The chemical problem at this site on FliJ, a flagellar protein from Betaproteobacteria, is that aromatic and aliphatic side chains share a helical surface with long, charged ones, mostly lysine and arginine. A binder has to cover the greasy patches without burying those charges unpaired. Here the binder is an antibody Fv.

Target sequence: MSKFDLLIRLAQDKLDEAAKRMKQAQQAQTQAEATLRQVDAFLADYQQRVLHMAQRGLGVGQWRDARLFLLKLEEARQQQQHELDRCVQRFLLEKQAWLGLRKQLKSYQVLQEREAERLSVRQRKAEQKQMDEFAARISSQDKAE

Starting Fv: VH: QVQLQESGPGLVKPSETLSLTCTVSGFSLRYAFWHWVRQAPGKGLEWLGVILYTVLTLYNTPFTSRLTISVDTSKNQFSLKLSSVTAADTAVYYCARDTDDLELHWGQGTLVTVSS VL: EIVLTQSPDFQSVTPKEKVTITCRASQSVGKFLHWYQQKPDQSPKLLIKHASTLASGIPSRFSGSGSGTDFTLTINSLEAEDAATYYCQQESVASATFGQGTKLEIK

Backbone model:
């Protein structure tokens, strides 16, 4: 068949692989978003509990422990925000790769369509030429009689 | 030229399922992100979800429990089903495809009214 | 999820004046932000792609700028036909979320 059949098949396989990587990247991003929402909810709940305890009066040790834990929670939130940022960038990179492969596949498909059209036109011209030659031979035979 | 045409019932009763189909001509479903977007009368554009062929489906968060987007590869169509509709789901519904430049190419839209 | 917030929601403007509409994303969308114009009873029409590239057939009075989280659509000399609602839309991820829209009317 056409040399473009192989190129198209290989490009389709690569495009399918890129789509799967986009799916994996999107799943990771969705999970990172969910985890960050959980961390934010826990931090907000703990801040509210500390405020409530402060209204009743905190001892020096209680205040120190609350501040240390809030610091650790904020560090965990920062780490989770960085993870989300990485997931977003990973998905963007995979989407760009998929787009590039899609453009490549489209270009091969256009070339294949043009080659098929060119061959069809050539075949019809050859068939018409054979029919014209046959008609001319028949006409000459009729006159020779 | 790629053309997208929404079709389905224009009237749906409350609590029932809204079902729409987007028929795509001039382009294979396999090679694009396919979106559903709606616009309630006098309101802004609201993205509902997207499908990448049979591989990836993503729904806008408020709709994750009610929305299903699917493809029918034999007919080159993709579909939306939105369950448990209310009057708030009355809108013009558009199907759309991403282009090579990542913007949306829109269908003409179809109005769906949710009414008793 | 990415939230796009436009400003202003509504603006009444004089012809020939410069109009500026902003769009702020809740997280970076890089350059993958588009601007659409929608007139009543019509599908949205692309104006600007990739933050700053003018779409085919769009008059040069339209321009866009920005990257990351802050984006601007500018109409340098407003024409009567520019009365419409304008939306920003992102495609940096699989979703295609929109801003809430900015309606421009002519004084």
């Amino acid at each position: 068949m056409s040399k473009f059949d192989l190129l198209i098949r290989l490009a389709q396989d690569k495009l399918d692989e890129a789509a799967k990587r986009m799916k994996q990247a999107q799943q990771a991003q969705t999970q990172a978003e969910a985890t960050l929402r959980q961390v934010d909810a826990f931090l907000a709940d703990y801040q509210q509990r500390v405020l409530h305890m402060a209204q009743r009066g905190l001892g020096v040790g209680q205040w120190r422990d609350a501040r240390l834990f809030l610091l650790k929670l904020e560090e965990a939130r920062q780490q989770q925000q960085h993870e989300l940022d990485r997931c977003v960038q990973r998905f963007l990179l995979e989407k760009q790769a998929w787009l590039g492969l899609r453009k490549q596949l489209k270009s091969y498909q256009v070339l294949q369509e043009r080659e098929a059209e060119r061959l069809s036109v050539r075949q019809r011209k050859a068939e018409q030429k054979q029919m014209d030659e046959f008609a001319a031979r028949i006409s000459s035979q009729d006159k020779a009689e | 030229q790629v053309q997208l045409q929404e079709s389905g019932p224009g009237l749906v009763k409350p609590s029932e399922t809204l079902s729409l189909t987007c028929t795509v001509s001039g382009f294979s479903l396999r090679y694009a992100f396919w979106h559903w977007v709606r616009q309630a009368p006098g309101k802004g554009l609201e993205w509902l979800g997207v499908i990448l062929y049979t591989v990836l489906t993503l729904y806008n968060t408020p709709f994750t429990s009610r929305l299903t987007i699917s493809v029918d590869t034999s007919k080159n169509q993709f579909s939306l089903k939105l369950s448990s509709v209310t009057a708030a789901d009355t809108a013009v519904y558009y199907c759309a495809r991403d282009t090579d430049d990542l913007e949306l190419h829109w269908g003409q839209g179809t109005l769906v009214t949710v009414s008793s | 999820e990415i939230v796009l917030t436009q400003s202003p929601d509504f603006q009444s403007v004089t012809p020939k004046e410069k109009v500026t509409i902003t769009c702020r994303a809740s997280q970076s969308v890089g350059k993958f932000l588009h601007w659409y114009q929608q007139k009543p009873d019509q599908s949205p029409k692309l104006l600007i792609k990739h933050a700053s590239t003018l779409a085919s057939g769009i008059p040069s009075r339209f321009s866009g700028s920005g990257s990351g989280t802050d984006f601007t659509l500018t109409i340098n000399s407003l024409e009567a036909e520019d009365a419409a609602t304008y939306y920003c839309q992102q495609e940096s991820v699989a979703s295609a979320t929109f801003g809430q829209g900015t309606k421009l009317e002519i004084k």

All structures and binding effects below are predicted by computation, and none is measured at the bench. H: and L: mark the antibody's heavy and light chains, and residues without a prefix are FliJ's. Numbering is sequential along each chain. Each step mutates the template, meaning the best design so far.

## Step 1: L:A94L

In the L:A94L variant, predicted recognition of FliJ is far poorer than in the template. L:Ala94, in CDR-L3, rests against Phe91. Leucine offers more hydrophobic surface but needs more room, which this version of the interface may not provide. The variant has no reliable modelled placement to check that against, and alanine stays.

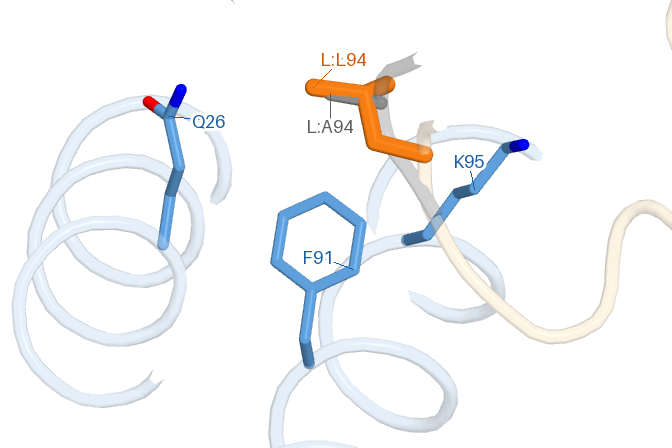
L:A94L beside Gln26, Phe91 and Lys95, with the old side chain gray, the new one orange and target residues blue. These views use one predicted model apiece and draw its polar contacts as dashes; a bond that most other predictions lack is treated as absent in the text.

## Step 2: H:Y31F and L:S92G

Predicted binding with H:Y31F and L:S92G roughly holds. In CDR-H1, phenylalanine gives up the tyrosine's hydrogen bond to Gln12 but keeps its packing against Leu15, Arg102 and Leu105 and its backbone hydrogen bond to Arg102. L:Gly92, like the serine, only grazes Phe91 and Leu92, while L:Gln27 picks up Leu84. The hydroxyl looks dispensable in this pairing, but the template is unchanged.

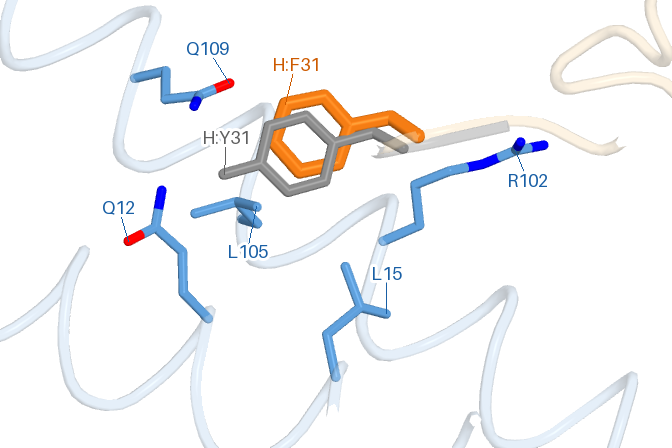
H:Y31F among Gln12, Leu15, Arg102 and Leu105.

## Step 3: H:L52V

With H:L52V, expected binding goes down. H:Leu52 in CDR-H2 lies against Trp98, and the valine variant cannot be placed with confidence. Valine is shorter and branches next to the backbone, so it plausibly falls short of the indole. Leucine is retained.

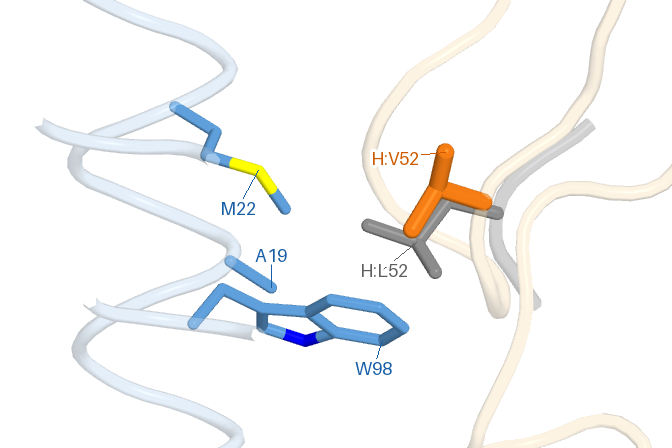
H:L52V near Ala19, Met22 and Trp98.

## Step 4: H:Y31T

The H:Y31T binder is predicted to bind more weakly than the template and is set aside. No trustworthy complex emerges. Threonine has a hydroxyl but no ring to span Leu15, Arg102 and Leu105. Read alongside step 2, this suggests that the ring is the more valuable part of H:Tyr31.

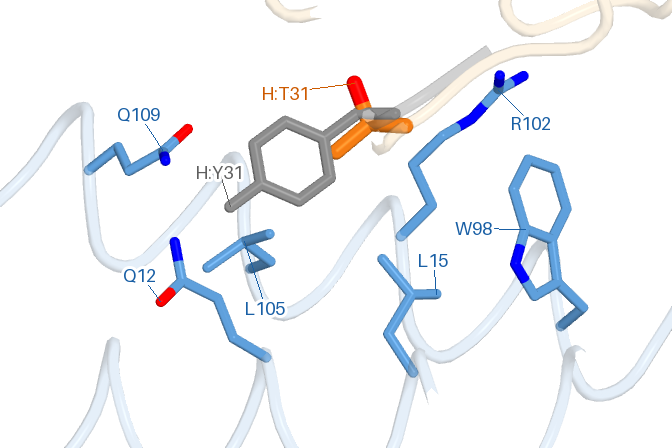
H:Y31T with Gln12, Leu15, Arg102 and Leu105.

## Step 5: H:F33L

In the H:F33L variant, computed recognition is improved over the template. H:Phe33 in CDR-H1 touches Met22, Lys95 and Trp98, whereas leucine keeps only Trp98. The contacts do not explain the gain, although a smaller side chain might let its neighbours settle more comfortably. This variant becomes the template.

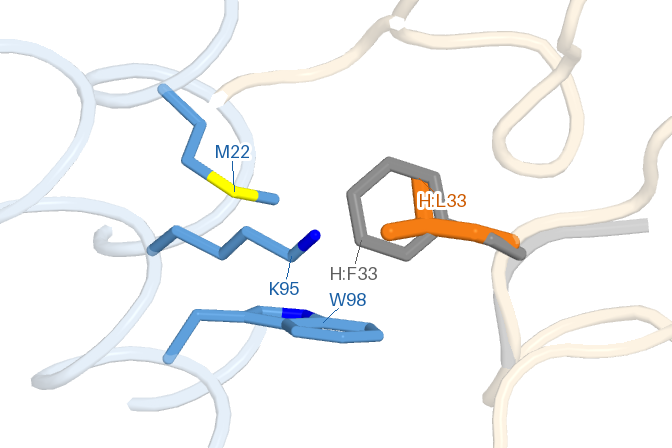
H:F33L facing Met22, Lys95 and Trp98.

## Step 6: L:A94L on the H:Leu33 template

Modelled binding with L:A94L worsens. The leucine reaches Met22 as well as Phe91, but H:Val55 loses Lys23, and H:Asp100 loses both its salt bridge to Arg102 and its contact with Lys103. The extra light-chain packing seems to come at the heavy chain's expense, and the mutation is left out.

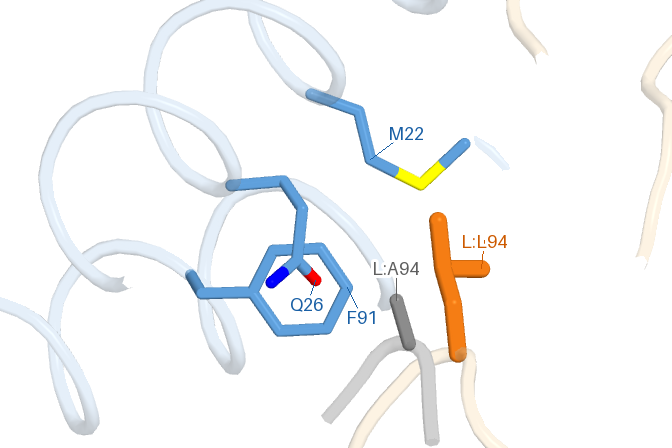
L:A94L next to Met22, Gln26 and Phe91.

## Step 7: H:D98E, H:L102G and L:A94L

With H:D98E, H:L102G and L:A94L together, predicted binding goes down sharply. In CDR-H3, the acid paired with Arg102 grows longer and the side chain lying against Leu99 disappears, while CDR-L3 gains bulk at Phe91. Glycine could also loosen its loop. With three mutations and no dependable structure, the blame cannot be divided, and the template stands.

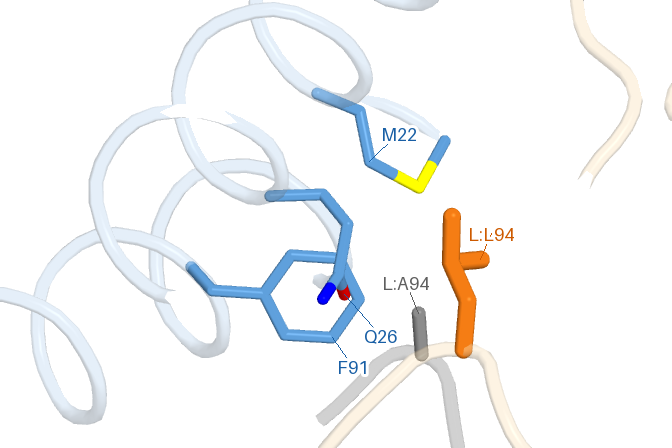
The L:A94L mutation of this variant, with Met22, Gln26 and Phe91.

## Step 8: H:L33F, H:D98E and L:E91S

The binder carrying H:L33F, H:D98E and L:E91S is expected to bind more strongly than the template. H:Phe33 regains Met22 and Lys95 alongside Trp98. H:Glu98 forms a salt bridge with Lys95, where the aspartate pairs with Arg102, and H:Asp100 still serves that arginine. L:Ser91, like the glutamate it replaces, only brushes Lys95, and L:Glu1 loses a backbone hydrogen bond to Glu33.

Giving each basic residue its own acid is a plausible benefit, though no mutation is isolated here. All three carry forward.

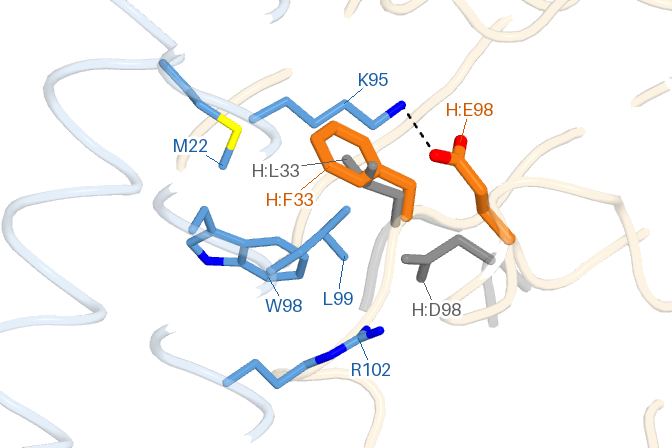
H:L33F and H:D98E around Met22, Lys95, Trp98 and Arg102.

## Step 9: H:L102M

In the H:L102M variant, predicted recognition is better than in the template. H:Leu102 now sits at the edge of contact with Lys95 and Leu99, and methionine settles against both. Its unbranched, flexible chain probably reaches the lysine's hydrocarbon stem and the nearby leucine more easily. It joins the template.

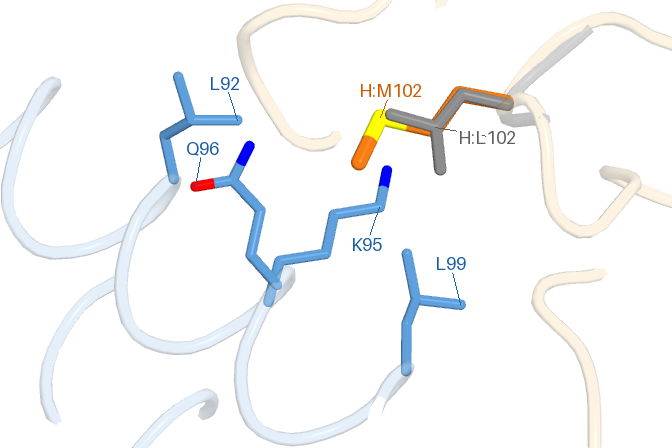
H:L102M alongside Leu92, Lys95, Gln96 and Leu99.

## Step 10: H:L58I and H:D100K

Computed binding with H:L58I and H:D100K worsens greatly, and no convincing complex is modelled. H:Leu58 in CDR-H2 only skims Gln26 and Thr30, whereas H:Asp100 holds the salt bridge to Arg102. Putting a positive charge opposite that arginine is the likelier culprit, although the isoleucine cannot be cleared. Neither is kept.

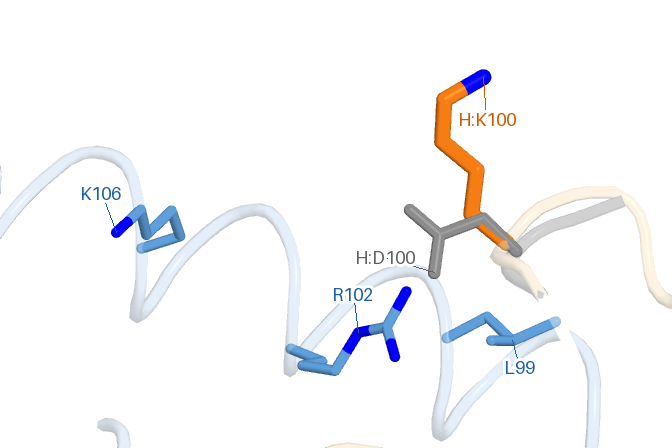
H:D100K near Leu99, Arg102 and Lys106.

## Step 11: L:F32Y and L:S92N

With L:F32Y and L:S92N, expected binding more or less stays put. L:Tyr32 in CDR-L1 keeps the ring contact with Leu92 and adds a hydrogen bond to Gln96. L:Asn92 remains marginal, and H:Met102 gains Leu92. The new hydrogen bond may simply repay the cost of taking its partners away from water. The template remains as it is.

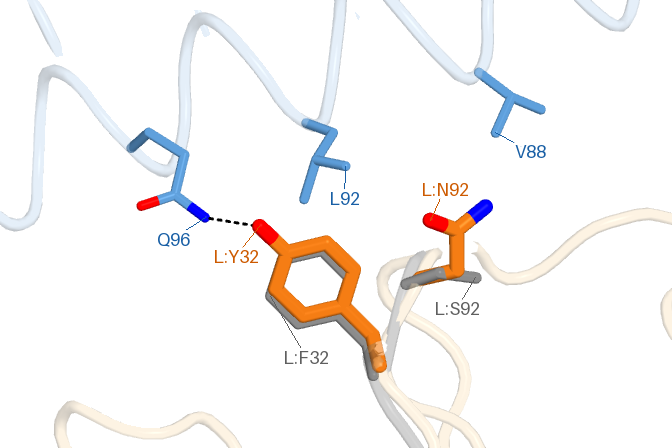
L:F32Y and L:S92N by Val88, Leu92 and Gln96.

## Step 12: L:S92K and L:A94L

The binder with L:S92K and L:A94L is predicted to bind more strongly than the template. Where serine hardly reaches Leu92, L:Lys92 lies against both Val88 and Leu92, presumably using its methylene chain. L:Leu94 keeps Phe91 and adds Gln26. Both are adopted.

The same leucine hurts in steps 1 and 6, so either the changed surroundings now accommodate it or the lysine outweighs its cost.

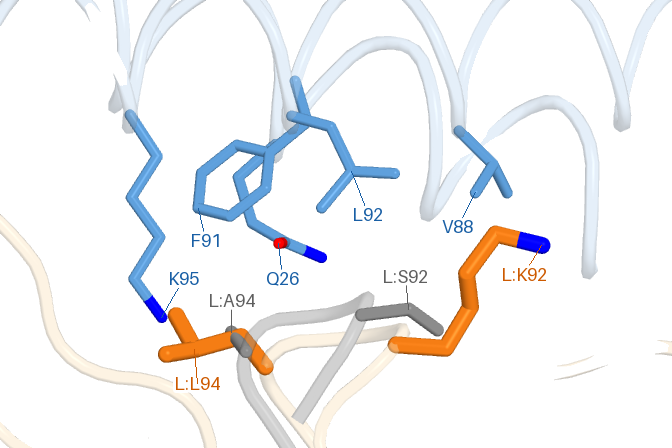
L:S92K and L:A94L with Gln26, Val88, Phe91 and Leu92.

## Step 13: H:V55I, H:E98D and L:K92S

In the variant combining H:V55I, H:E98D and L:K92S, modelled recognition is far poorer than in the template. In CDR-H2, H:Ile55 still covers Ala19 and Lys23 but lacks valine's backbone hydrogen bond to Lys23. H:Asp98 keeps the Lys95 salt bridge, and L:Ser92 nearly lets go of Val88 and Leu92. Several losses may be adding up, and none of these mutations is retained.

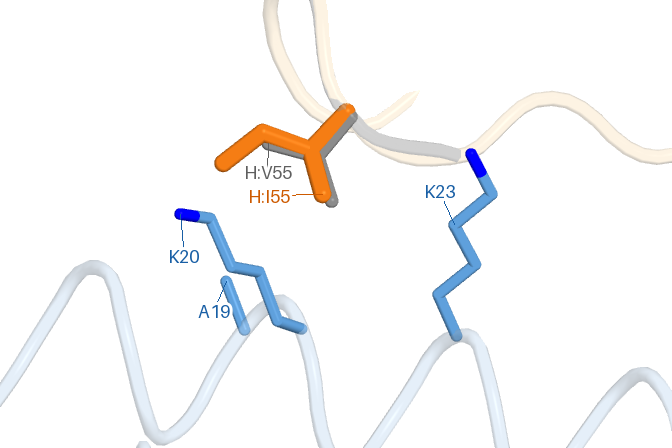
H:V55I beside Ala19, Lys20 and Lys23.

## Step 14: H:F33Q and H:D100W

Predicted binding with H:F33Q and H:D100W worsens severely, leaving no credible bound arrangement. Glutamine puts a polar amide where a ring meets Met22, Lys95 and Trp98, and tryptophan replaces the acidic partner of Arg102 with uncharged bulk. Either could be costly, and both are discarded.

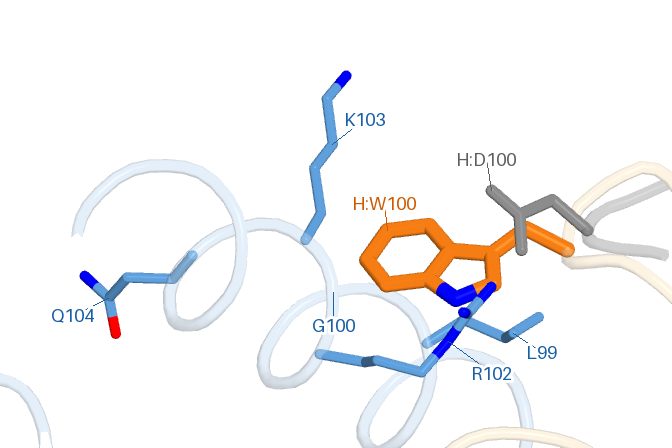
H:D100W, laid onto the earlier design's pose, near Leu99, Arg102 and Lys103.

## Step 15: H:L52Y

With H:L52Y, computed binding goes down steeply. Tyrosine keeps Trp98, adds Ala19 and hydrogen-bonds to Asp16. Elsewhere, H:Tyr31 gains a hydrogen bond to Gln109, H:Asp100 touches Leu99, and H:Val55 trades its packing on Lys23 for Lys20. These mostly added contacts do not account for the drop, though the large ring may crowd the site. H:Leu52 stays.

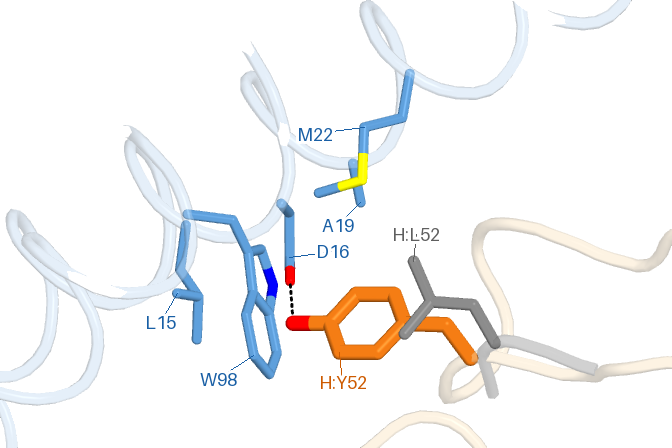
H:L52Y among Asp16, Ala19, Met22 and Trp98.

## Step 16: H:Y31F and L:S91D

The binder with H:Y31F and L:S91D is expected to bind more weakly than the template and is not adopted. H:Phe31 again gives up only the Gln12 hydrogen bond, and neither L:Ser91 nor L:Asp91 makes a lasting target contact. Since H:Y31F is tolerated in step 2, suspicion falls on the added negative charge, but the backgrounds differ and the contacts do not settle it.

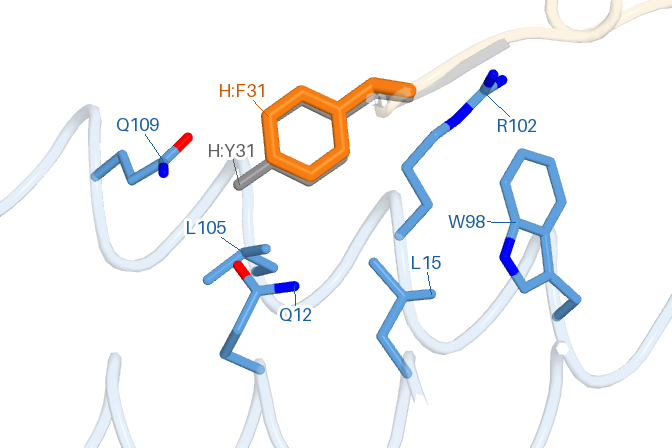
H:Y31F surrounded by Gln12, Leu15, Arg102 and Leu105.

## The overall best design

The best design is the step 12 template, predicted to bind far better than the start. It differs by H:D98E, H:L102M, L:E91S, L:S92K and L:A94L, and its interface is modelled with confidence.

Final Fv: VH: QVQLQESGPGLVKPSETLSLTCTVSGFSLRYAFWHWVRQAPGKGLEWLGVILYTVLTLYNTPFTSRLTISVDTSKNQFSLKLSSVTAADTAVYYCARETDDMELHWGQGTLVTVSS VL: EIVLTQSPDFQSVTPKEKVTITCRASQSVGKFLHWYQQKPDQSPKLLIKHASTLASGIPSRFSGSGSGTDFTLTINSLEAEDAATYYCQQSKVLSATFGQGTKLEIK

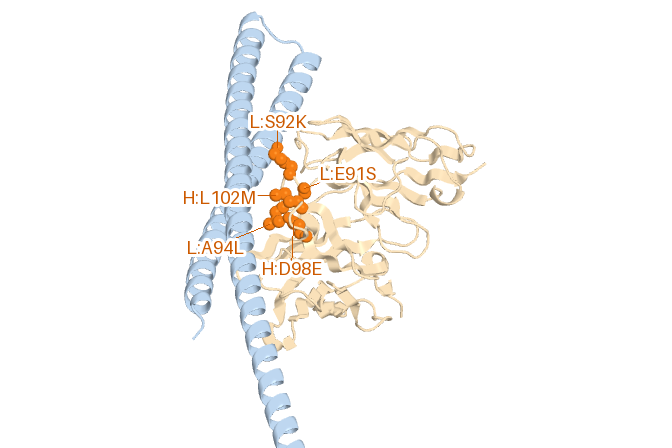
The whole final complex, with FliJ pale blue, the Fv pale orange and side chains that differ from the start as orange spheres.

For this face of FliJ, the predictions favor a fitted hydrophobic centre with acids facing the basic residues. That means an aromatic ring at H:31 against Leu15, Arg102 and Leu105, plus phenylalanine or leucine at H:33 and leucine at H:52 against Trp98. H:Glu98 pairs with Lys95, H:Asp100 with Arg102 and H:Arg30 with Asp16, while flexible H:Met102 lies along Lys95. Around them, H:Val55 covers Ala19 and Lys23, and a ring at L:32 and the long L:Lys92 cover Leu92.

The predictions disfavor valine or tyrosine at H:52, losing the ring at H:31, and the combinations that remove the acid at H:100. Leucine at L:94 comes out ahead only alongside L:Lys92 on the later template, so bulk beside Phe91 is best judged together with its neighbours.